# Design review: a nanobody against a GH25 family lysozyme

A lone tryptophan, set in a β-strand, was the most distinctive residue of the site examined on this target, a GH25 family lysozyme from Lactobacillales. The binder was a nanobody (VHH). All structures and binding effects described here were computed rather than measured, and they may be mistaken.

Target sequence: GASSNKQANTDTILYGMRRIKQAGYTPMYYSYKPFTLQYVYYQQILAEFPDSLWMAAYPNYNVTPYPNYNVFPSMDGVAIYQFTSTYVAGGLDGNIDLTGITDNGYNGSIKDDDGKVTVKPDTETPAIDQGQQANDTPKNDIKAGFKVKVNFSASTWSTGQVIPQWVKGNSYTVKEVSGTKVLLDGIMSWINRKDVE

Starting nanobody: QVQLQESGGGLVQPGGSLRLSCAASGDTSGIFSMGWYRQAPGHQRELVAVKLNEGITKYTESVKGRFTISRDNARKMVYLQMNSLKPEDTAVYYCNAKSLRPGIGFGLIYKYWGQGTQVTVSS

Co-folded model of the target and the binder:
């Protein structure tokens, strides 16, 4: 298991990723969302290695030949989604490249005026569009009485105020839904639907 | 290490057909993508077609409707059926495989290439 010291874990991961880069490979951070949010300052990883998250989230352990985006691990910088460990009977990891990073790494990448880095794929694929859509898709079937989890990637309430860290990763009952916003029972704050799952 | 071996290239007249094959051997665990690239003299290597484990197939625009990629995951084989060949399809065709190897907190991306097979389309 990981240390409870998030900064120490993050520093160790960055050191390893730098060594991988020095060896001529494209480094990826491989994990799953709950572990990452609990033990790693993953934004520090993304600041140095944009789009480097390789995140696992499975719908179940049945044979799964295609991604199930209903369980997509919504976070900034997810470039590779490992959608199953049972791609075939008997096991095999199934992965999809959502950005094109496996094609050229950062070679040919473009940095825009805001400092955002976009990697250069060899071709556009539906996977790139699907990953973006999965991160941005409103939760259309969220209704009053449902239980939702606040994503760690959530930054602000619907009103623009910063969401406290203790709220993130916890589950709340939806009290009301209004358009693209949901009211979380207990804390009585409105959050954008895209920031819960 | 993964080794890739292409076969099926050759000389063909315009309008003809060829079927390329590529076999992957060695440590093939973790291969999630197999495909074909080509390189004509004086040009950079370019993608022709790719088949991903998740069932996604992609072709470069100039070959759509003429080329078909297929994959036999059990045998770690990929094939390229090339129909209605044109002189501009003349190139060395390279099989490509991409592999992901997770570690403890890390992942590595590996790319493997075959030796290439010559396809020549001329009358």
């Amino acid at each position: 298991g990981a240390s409870s010291n998030k900064q120490a874990n993050t520093d160790t991961i960055l050191y390893g990723m730098r060594r991988i880069k020095q060896a001529g490979y494209t480094p990826m951070y491989y994990s799953y969302k709950p572990f990452t949010l609990q033990y790693v300052y993953y934004q520090q990883i993304l600041a140095e290695f944009p789009d480097s998250l390789w995140m696992a989230a499975y719908p179940n352990y049945n044979v799964t030949p295609y991604p199930n985006y209903n369980v997509f691990p919504s976070m900034d910088g997810v470039a590779i989604y490992q959608f199953t460990s049972t791609y075939v009977a008997g096991g095999l990891d199934g992965n999809i490249d959502l950005t094109g990073i496996t094609d050229n790494g950062y070679n040919g990448s473009i940095k825009d005026d805001d400092g955002k880095v976009t990697v250069k794929p060899d071709t556009e694929t539906p996977a790139i569009d699907q990953g973006q859509q999965a991160n941005d898709t409103p939760k259309n079937d969220i209704k009053a009485g449902f239980k939702v989890k606040v994503n760690f990637s959530a930054s602000t309430w619907s009103t623009g105020q910063v969401i406290p860290q203790w709220v993130k990763g916890n589950s709340y009952t939806v009290k009301e839904v209004s358009g693209t916003k949901v009211l979380l029972d207990g804390i009585m704050s409105w959050i954008n639907r895209k920031d819960v799952e | 290490q993964v080794q890739l071996q292409e076969s099926g290239g050759g000389l063909v007249q315009p309008g003809g057909s060829l079927r390329l094959s590529c076999a992957a051997s060695g440590d093939t665990s973790g291969i999630f993508s197999m495909g074909w690239y080509r390189q004509a003299p004086g040009h950079q290597r370019e993608l022709v077609a790719v088949k991903l484990n998740e069932g996604i197939t992609k072709y470069t625009e100039s070959v759509k409707g003429r080329f078909t990629i297929s994959r036999d995951n059990a045998r770690k084989m990929v094939y390229l059926q090339m129909n209605s060949l044109k002189p501009e399809d003349t190139a060395v065709y390279y099989c490509n495989a991409k592999s992901l190897r997770p570690g403890i907190g890390f992942g590595l991306i590996y790319k493997y290439w075959g030796q290439g097979t010559q396809v020549t389309v001329s009358s």

Numbering is sequential along each chain and follows no antibody scheme. A script chose the substitutions, and each mutant was built from and compared with the best design so far, called the template. Residues belong to the nanobody unless marked as the target's.

## CDR3 and the target's strands

Ile56Lys/Leu100Ile, in CDR2 and CDR3, was predicted to be detrimental to binding relative to the starting template. Neither design could be placed reliably on the target, so there were no contacts to explain the result, and the new charge could not be separated from the altered branching. Both substitutions were dropped.

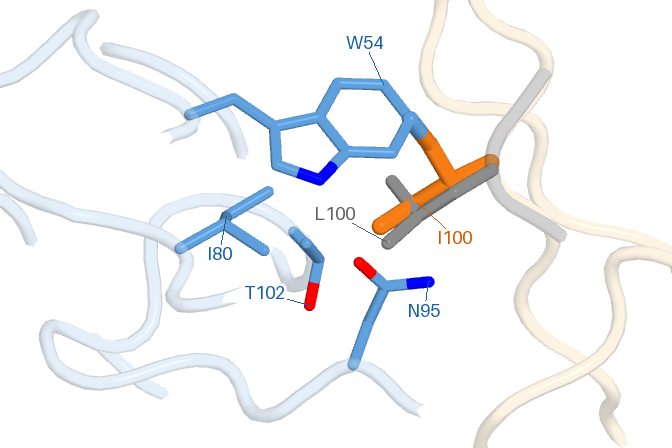
Leu100Ile, with the old side chain in gray, the new one in orange, and target Trp54, Ile80, Asn95 and Thr102 in blue. These views use one predicted model apiece and draw its polar contacts as dashes; the text goes by what most predictions agree on, which may be fewer bonds.

The CDR3 mutant Ile109Thr looked like a better binder than the template in the predictions. Where there had been no dependable binding mode, Thr109 now formed a backbone-to-backbone hydrogen bond with target Thr26, a strand residue, and rested against target Thr26, Met28 and Thr102. Threonine keeps the β-branching that favors an extended backbone, and its smaller, partly polar side chain probably suited a spot flanked by two target threonines. This mutant became the template.

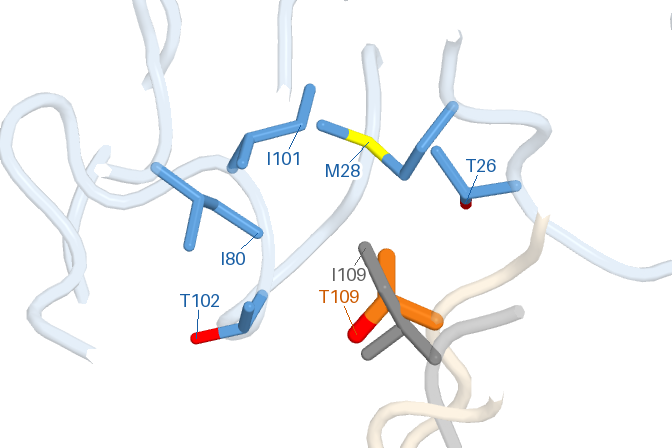
Ile109Thr beside target Thr26, Met28 and Thr102.

Once Lys98Leu was introduced in CDR3, the modelled interaction weakened sharply. Lys98 had lain against target Asp103 and formed a salt bridge with it, whereas the mutant had no credible placement. Leucine cannot pair with a carboxylate, which suggested that the charge helped to locate the loop. Lys98 stayed.

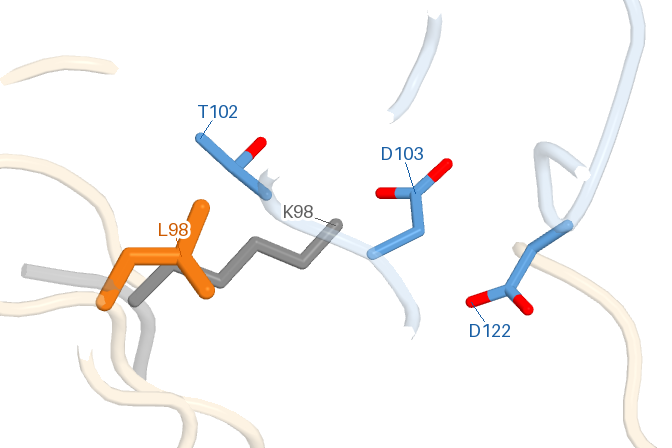
Lys98Leu near target Thr102, Asp103 and Asp122.

Leu100Tyr/Gly103Val, both in CDR3, was expected to be highly detrimental to binding. In the template, Leu100 nestled among target Trp54, Ile80 and Asn95, while Gly103 only grazed target Tyr30. The mutant could not be positioned with confidence. Tyrosine may have been too large for the leucine's largely hydrophobic seat, or valine may have restricted the loop, but neither was tested alone. The pair was discarded.

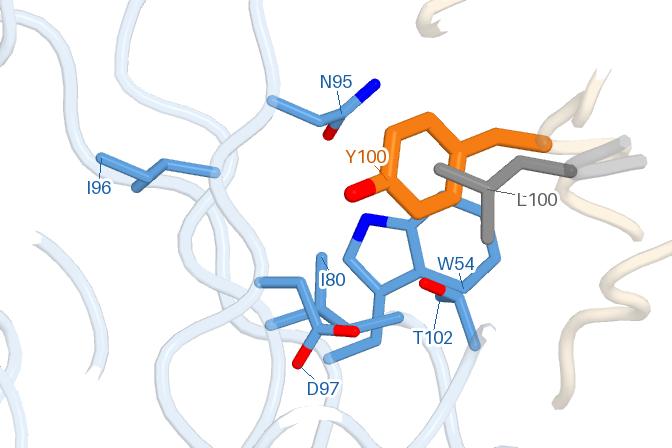
Leu100Tyr among target Trp54, Ile80, Asn95 and their neighbors.

The Gly107Tyr mutant was modelled as a much worse binder than the template. Gly107, in CDR3, had hydrogen-bonded to the backbone of target Met28, and with tyrosine there the binding mode became uncertain. Backbone pairing brings two chains very close, so there was probably little room for a ring, or the loop needed a conformation that glycine adopts more easily. Glycine was retained.

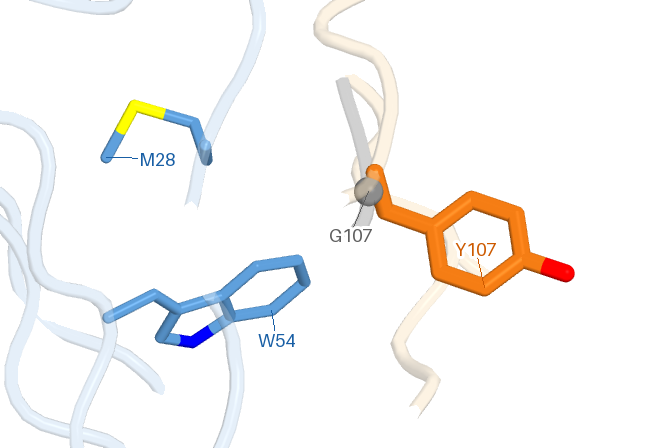
Gly107Tyr with target Met28 and Trp54.

## The base of CDR3

With Tyr112Phe in place, the predicted interaction weakened. Tyr112 had brushed target Tyr25, while phenylalanine held no lasting contact, although Glu54 in CDR2 gained one with target Ile96. These small shifts did not readily explain why removing a hydroxyl mattered. The template was unchanged.

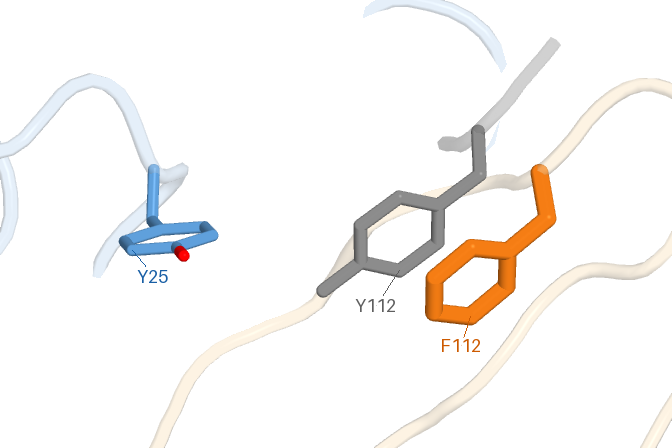
Tyr112Phe near target Tyr25.

Next door, Lys111Leu was computed to be very harmful to binding. Lys111 had leaned on target Asp103, hydrogen-bonded to that residue's backbone and to target Asn104, and formed a salt bridge with target Asp122. The mutant had no trustworthy placement. A leucine side chain can supply none of those polar bonds, so this acidic region appeared to favor a second lysine, and Lys111 was kept.

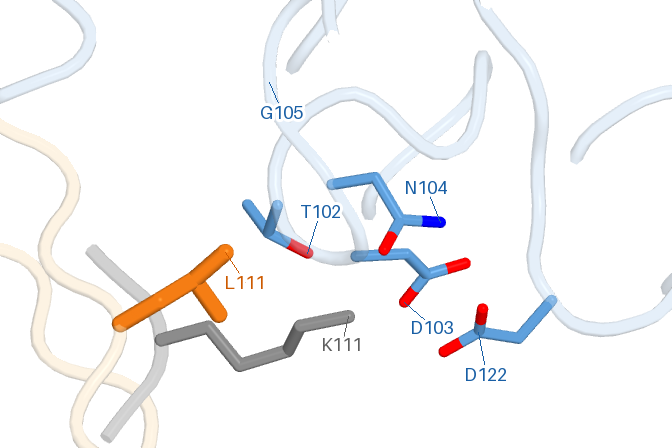
Lys111Leu with target Asp103, Asn104 and Asp122.

## CDR2 and the target's loops

The Lys58Ile mutant emerged from the modelling as a better binder than the template. Lys58 had touched target Thr123, and isoleucine reached both Thr123 and Thr125 of that loop. A branched hydrocarbon plausibly matched the threonine methyl groups better than a flexible, charged chain. Glu54 also exchanged a backbone hydrogen bond to target Tyr87 for contact with target Ile96, so the effect may not have been purely local. Ile58 was carried forward.

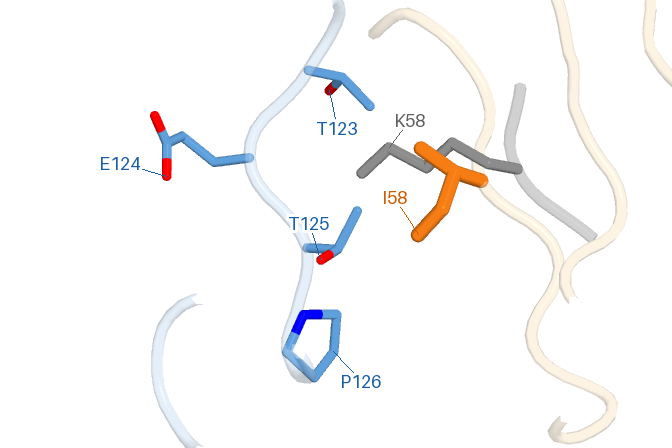
Lys58Ile beside target Thr123, Glu124, Thr125 and Pro126.

When Asn53Met was added, the computed interaction strengthened. Asn53 had offered only a backbone hydrogen bond to target Tyr87. Methionine preserved it and also lay across target Tyr87, Leu92 and Gly94, a surface well suited to a pliable, nonpolar side chain. Elsewhere, Glu54 met target Pro67 and Lys111 lost its salt bridge to target Asp122, a cost that the new packing apparently outweighed. Met53 joined the template.

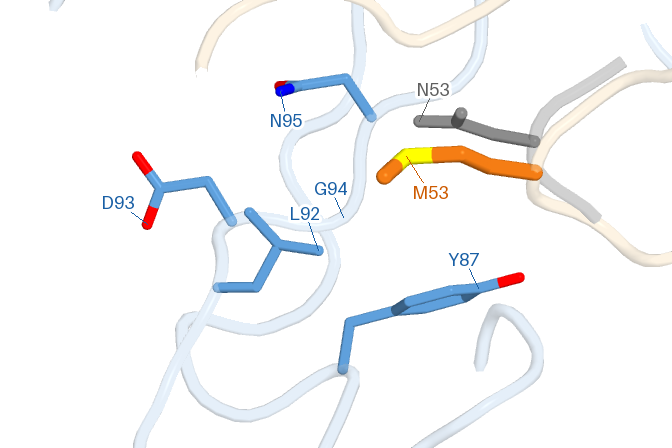
Asn53Met with target Tyr87, Leu92 and Gly94.

## CDR3 at the target's helix, and the CDR1 edge

Phe106Ile was predicted to be neutral for binding. Phe106 had covered Gly16, Met17 and Ile20 on a target helix. Isoleucine kept these partners and added target Ile13, while Thr109 lost touch with target Met28. The helix face seemed to accept either an aromatic or an aliphatic side chain. With no clear gain, Phe106 remained.

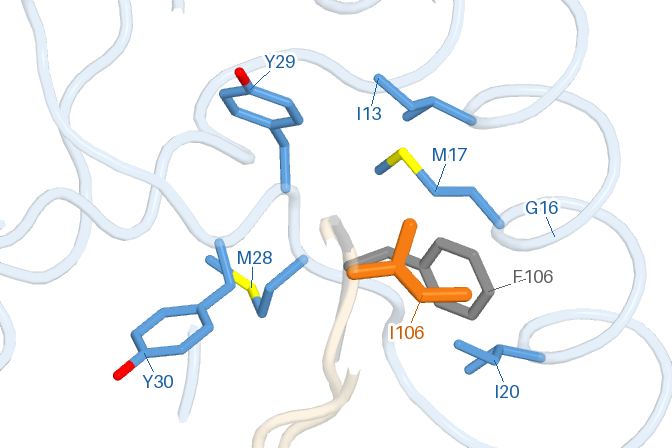
Phe106Ile against target Ile13, Gly16, Met17 and Ile20.

The Gly103Lys mutant looked, by prediction, like a worse binder than the template. The glycine's faint contact with target Tyr30 disappeared, lysine found no stable partner, and Met53 slipped off target Leu92. The loop may have given up flexibility and gained a charge for nothing in return. The substitution was not kept.

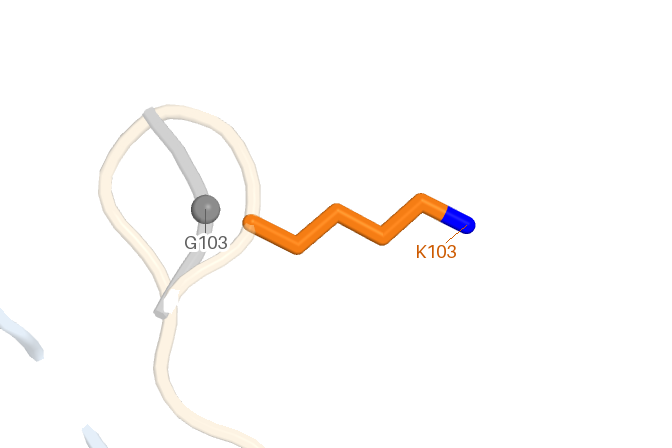
Gly103Lys, with no target residue near enough to be drawn.

Once Ser29Asn was introduced in CDR1, the modelled interaction weakened. Both side chains merely skimmed target Leu92, while Met53 shifted from target Leu92 to target Asn95. The contacts gave no clear reason for the decline, and Ser29 stayed.

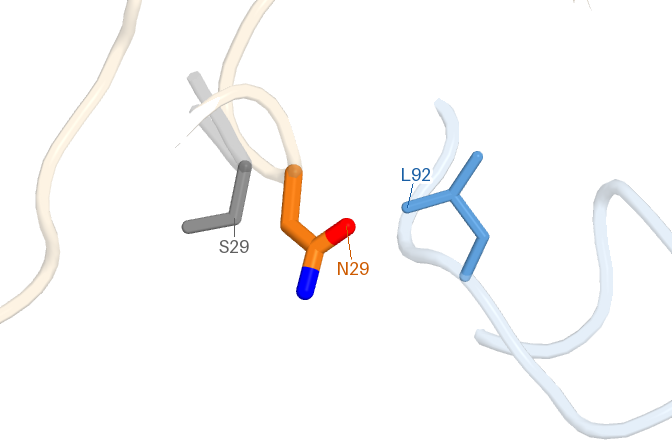
Ser29Asn near target Leu92.

Phe32Leu/Leu108His, spanning CDR1 and CDR3, was expected to benefit binding relative to the template. Leu32 kept the phenylalanine's contact with target Thr102 and added target Asn95, while His108 sat against target Ile20 and Tyr25 as leucine had. Farther away, Leu52 reached target Thr125, Phe106 reached target Ile13, and Lys98 gained a salt bridge with target Asp122. Met53 again left target Leu92, so that loss did not by itself mark a poorer design. The interface may have settled more closely overall, though neither substitution could be credited alone. Both were carried forward.

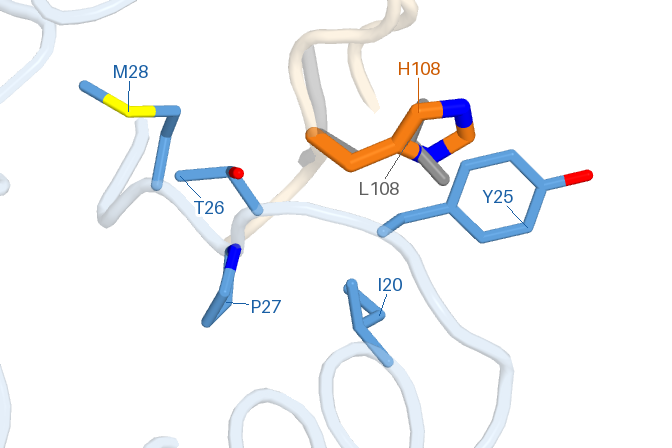
Leu108His with target Ile20, Tyr25 and nearby strand residues.

## The CDR2 tip and the CDR3 contact surface

The Glu54Gly/Ile56Val/Gly103Phe mutant was modelled as a better binder than the template. In CDR2, Gly54 gave up the glutamate's contact with target Ile96 and took over from Met53 the backbone hydrogen bond to target Tyr87. Val56 settled onto target Pro126, which isoleucine had hardly reached. In CDR3, Phe103 met target Ile20 in place of the glycine's glancing contact with target Tyr30. Smaller CDR2 residues may have allowed a closer approach, and the ring found a hydrophobic partner where lysine had found none, but their separate contributions were unknown. All three entered the template.

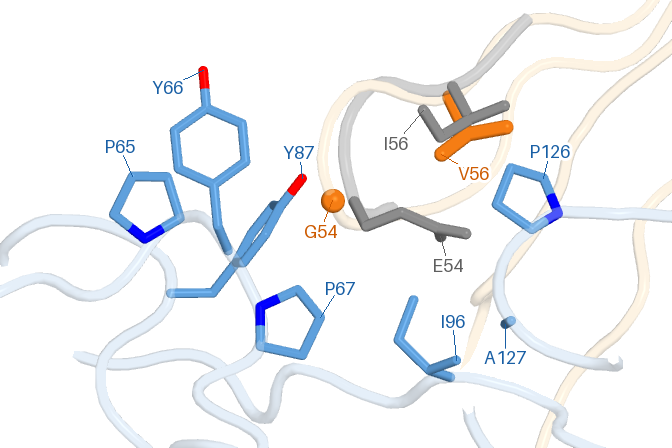
Glu54Gly and Ile56Val with target Pro67, Tyr87, Ile96 and Pro126.

With Leu100Phe introduced, the predicted interaction weakened greatly. Leucine had engaged target Trp54, Ile80 and Asn95, but phenylalanine retained only the tryptophan. Pro102 also lost target Trp54, Thr109 no longer rested on target Thr26, and the salt bridge from Lys98 to target Asp122 broke. New contacts of Met53 with target Leu92 and Ile58 with target Thr125 did not compensate. The rigid ring probably fitted poorly and displaced CDR3, consistent with the earlier mutant carrying tyrosine here. Leu100 was retained.

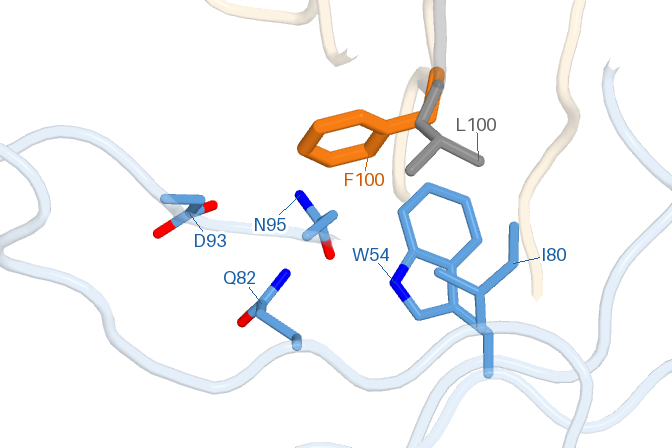
Leu100Phe among target Trp54, Ile80 and Asn95.

Thr109Arg was computed to be severely detrimental to binding. Threonine had paired with the backbone of target Thr26 and fitted among target Thr26, Met28 and Thr102, whereas the arginine mutant had no reliable binding mode. Since isoleucine had also fared worse than threonine, the position seemed to call for a compact, mildly polar residue. Thr109 stayed.

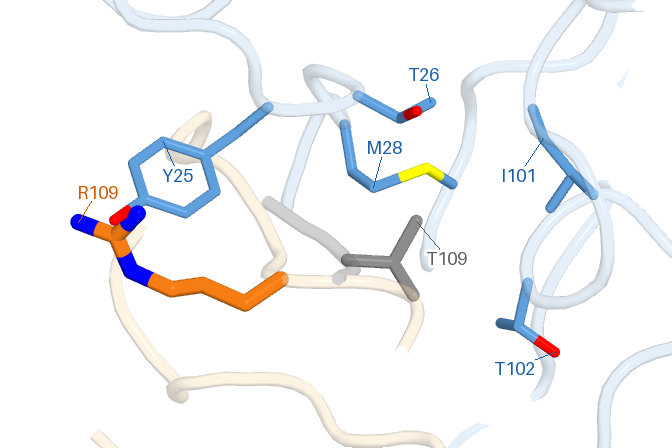
Thr109Arg, overlaid on the template's pose, with target Thr26, Met28 and Thr102.

The Tyr110Asn mutant looked like neither a better nor a worse binder in the predictions. Both the old and the new CDR3 residue lay against target Tyr25, which implied that this contact did not depend on an aromatic ring in the nanobody. The template kept Tyr110.

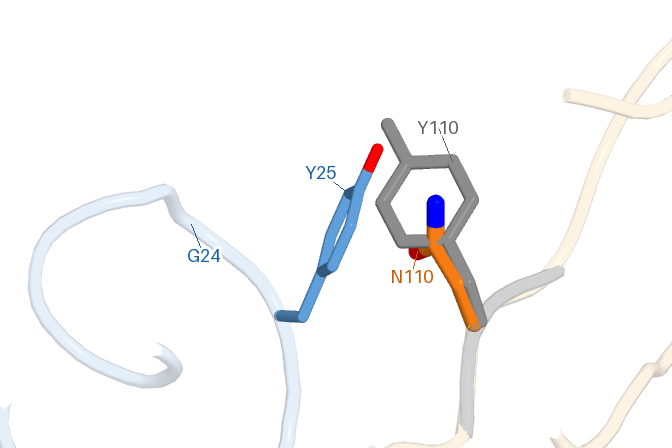
Tyr110Asn beside target Gly24 and Tyr25.

Once Gly54Val/Gly105Ala/Lys111Asn was introduced, the modelled interaction weakened markedly. Val54 touched target Phe83 and Ile96, and the hydrogen bond to target Tyr87 passed back to Met53. Ala105 preserved the backbone pairing with target Tyr30 and added contact with target Ile13. Asn111 bonded to the backbone of target Thr102 and Asp103, but lacked the lysine's packing on target Asp103 and its bond to target Asn104. Elsewhere, Leu32 and Met53 lost target Asn95, and Ile58 replaced Leu52 at target Thr125. Loss of the positive charge or crowding at either glycine could have been responsible, and the mutant did not distinguish among them. It was discarded.

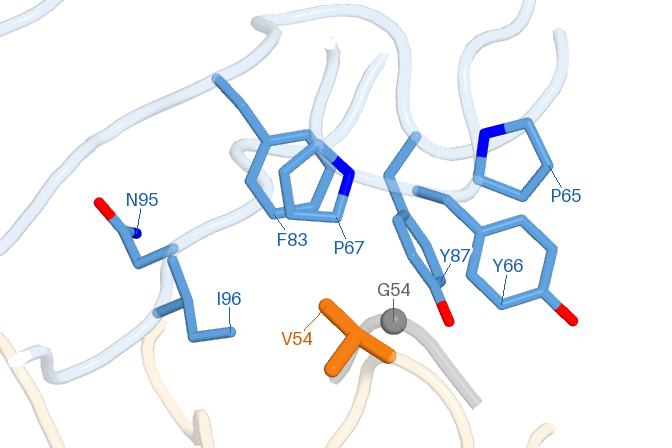
Gly54Val with target Phe83, Tyr87 and Ile96.

## The whole interface

The best design was Phe32Leu/Asn53Met/Glu54Gly/Ile56Val/Lys58Ile/Gly103Phe/Leu108His/Ile109Thr. It was predicted to bind far better than the starting nanobody, and its interface was modelled with confidence. The framework also took part, with Tyr37 hydrogen-bonding to target Asp122 and Leu47 resting on target Thr123.

Final nanobody: QVQLQESGGGLVQPGGSLRLSCAASGDTSGILSMGWYRQAPGHQRELVAVKLMGGVTIYTESVKGRFTISRDNARKMVYLQMNSLKPEDTAVYYCNAKSLRPFIGFGHTYKYWGQGTQVTVSS

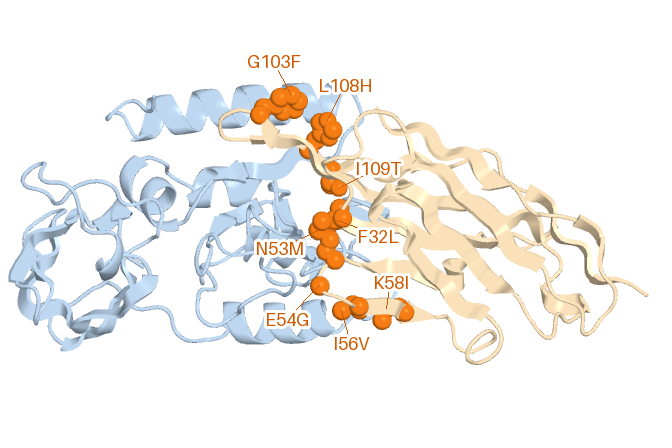
The final complex, with the target in pale blue, the nanobody in pale orange, and side chains that differ from the start as orange spheres.

The predictions favored a CDR3 that ran along a target strand, pairing the backbones of Gly105, Gly107 and Thr109 with target Tyr30, Met28 and Thr26. They preferred threonine at 109, glycine at 107, leucine at 100 against target Trp54, and lysines at 98 and 111 facing the acidic region around target Asp103. The helix face around target Ile20 accepted either phenylalanine or isoleucine at 106, and position 110 tolerated asparagine.

In CDR2, the predictions favored nonpolar side chains against the target's loops, with methionine at 53 and isoleucine at 58 each supported by a single substitution. Leu32, Gly54, Val56, Phe103 and His108 were favored only as members of combinations. The changes most clearly disfavored were an aromatic ring at 100 or 107, arginine at 109, and replacement of either CDR3 lysine with leucine.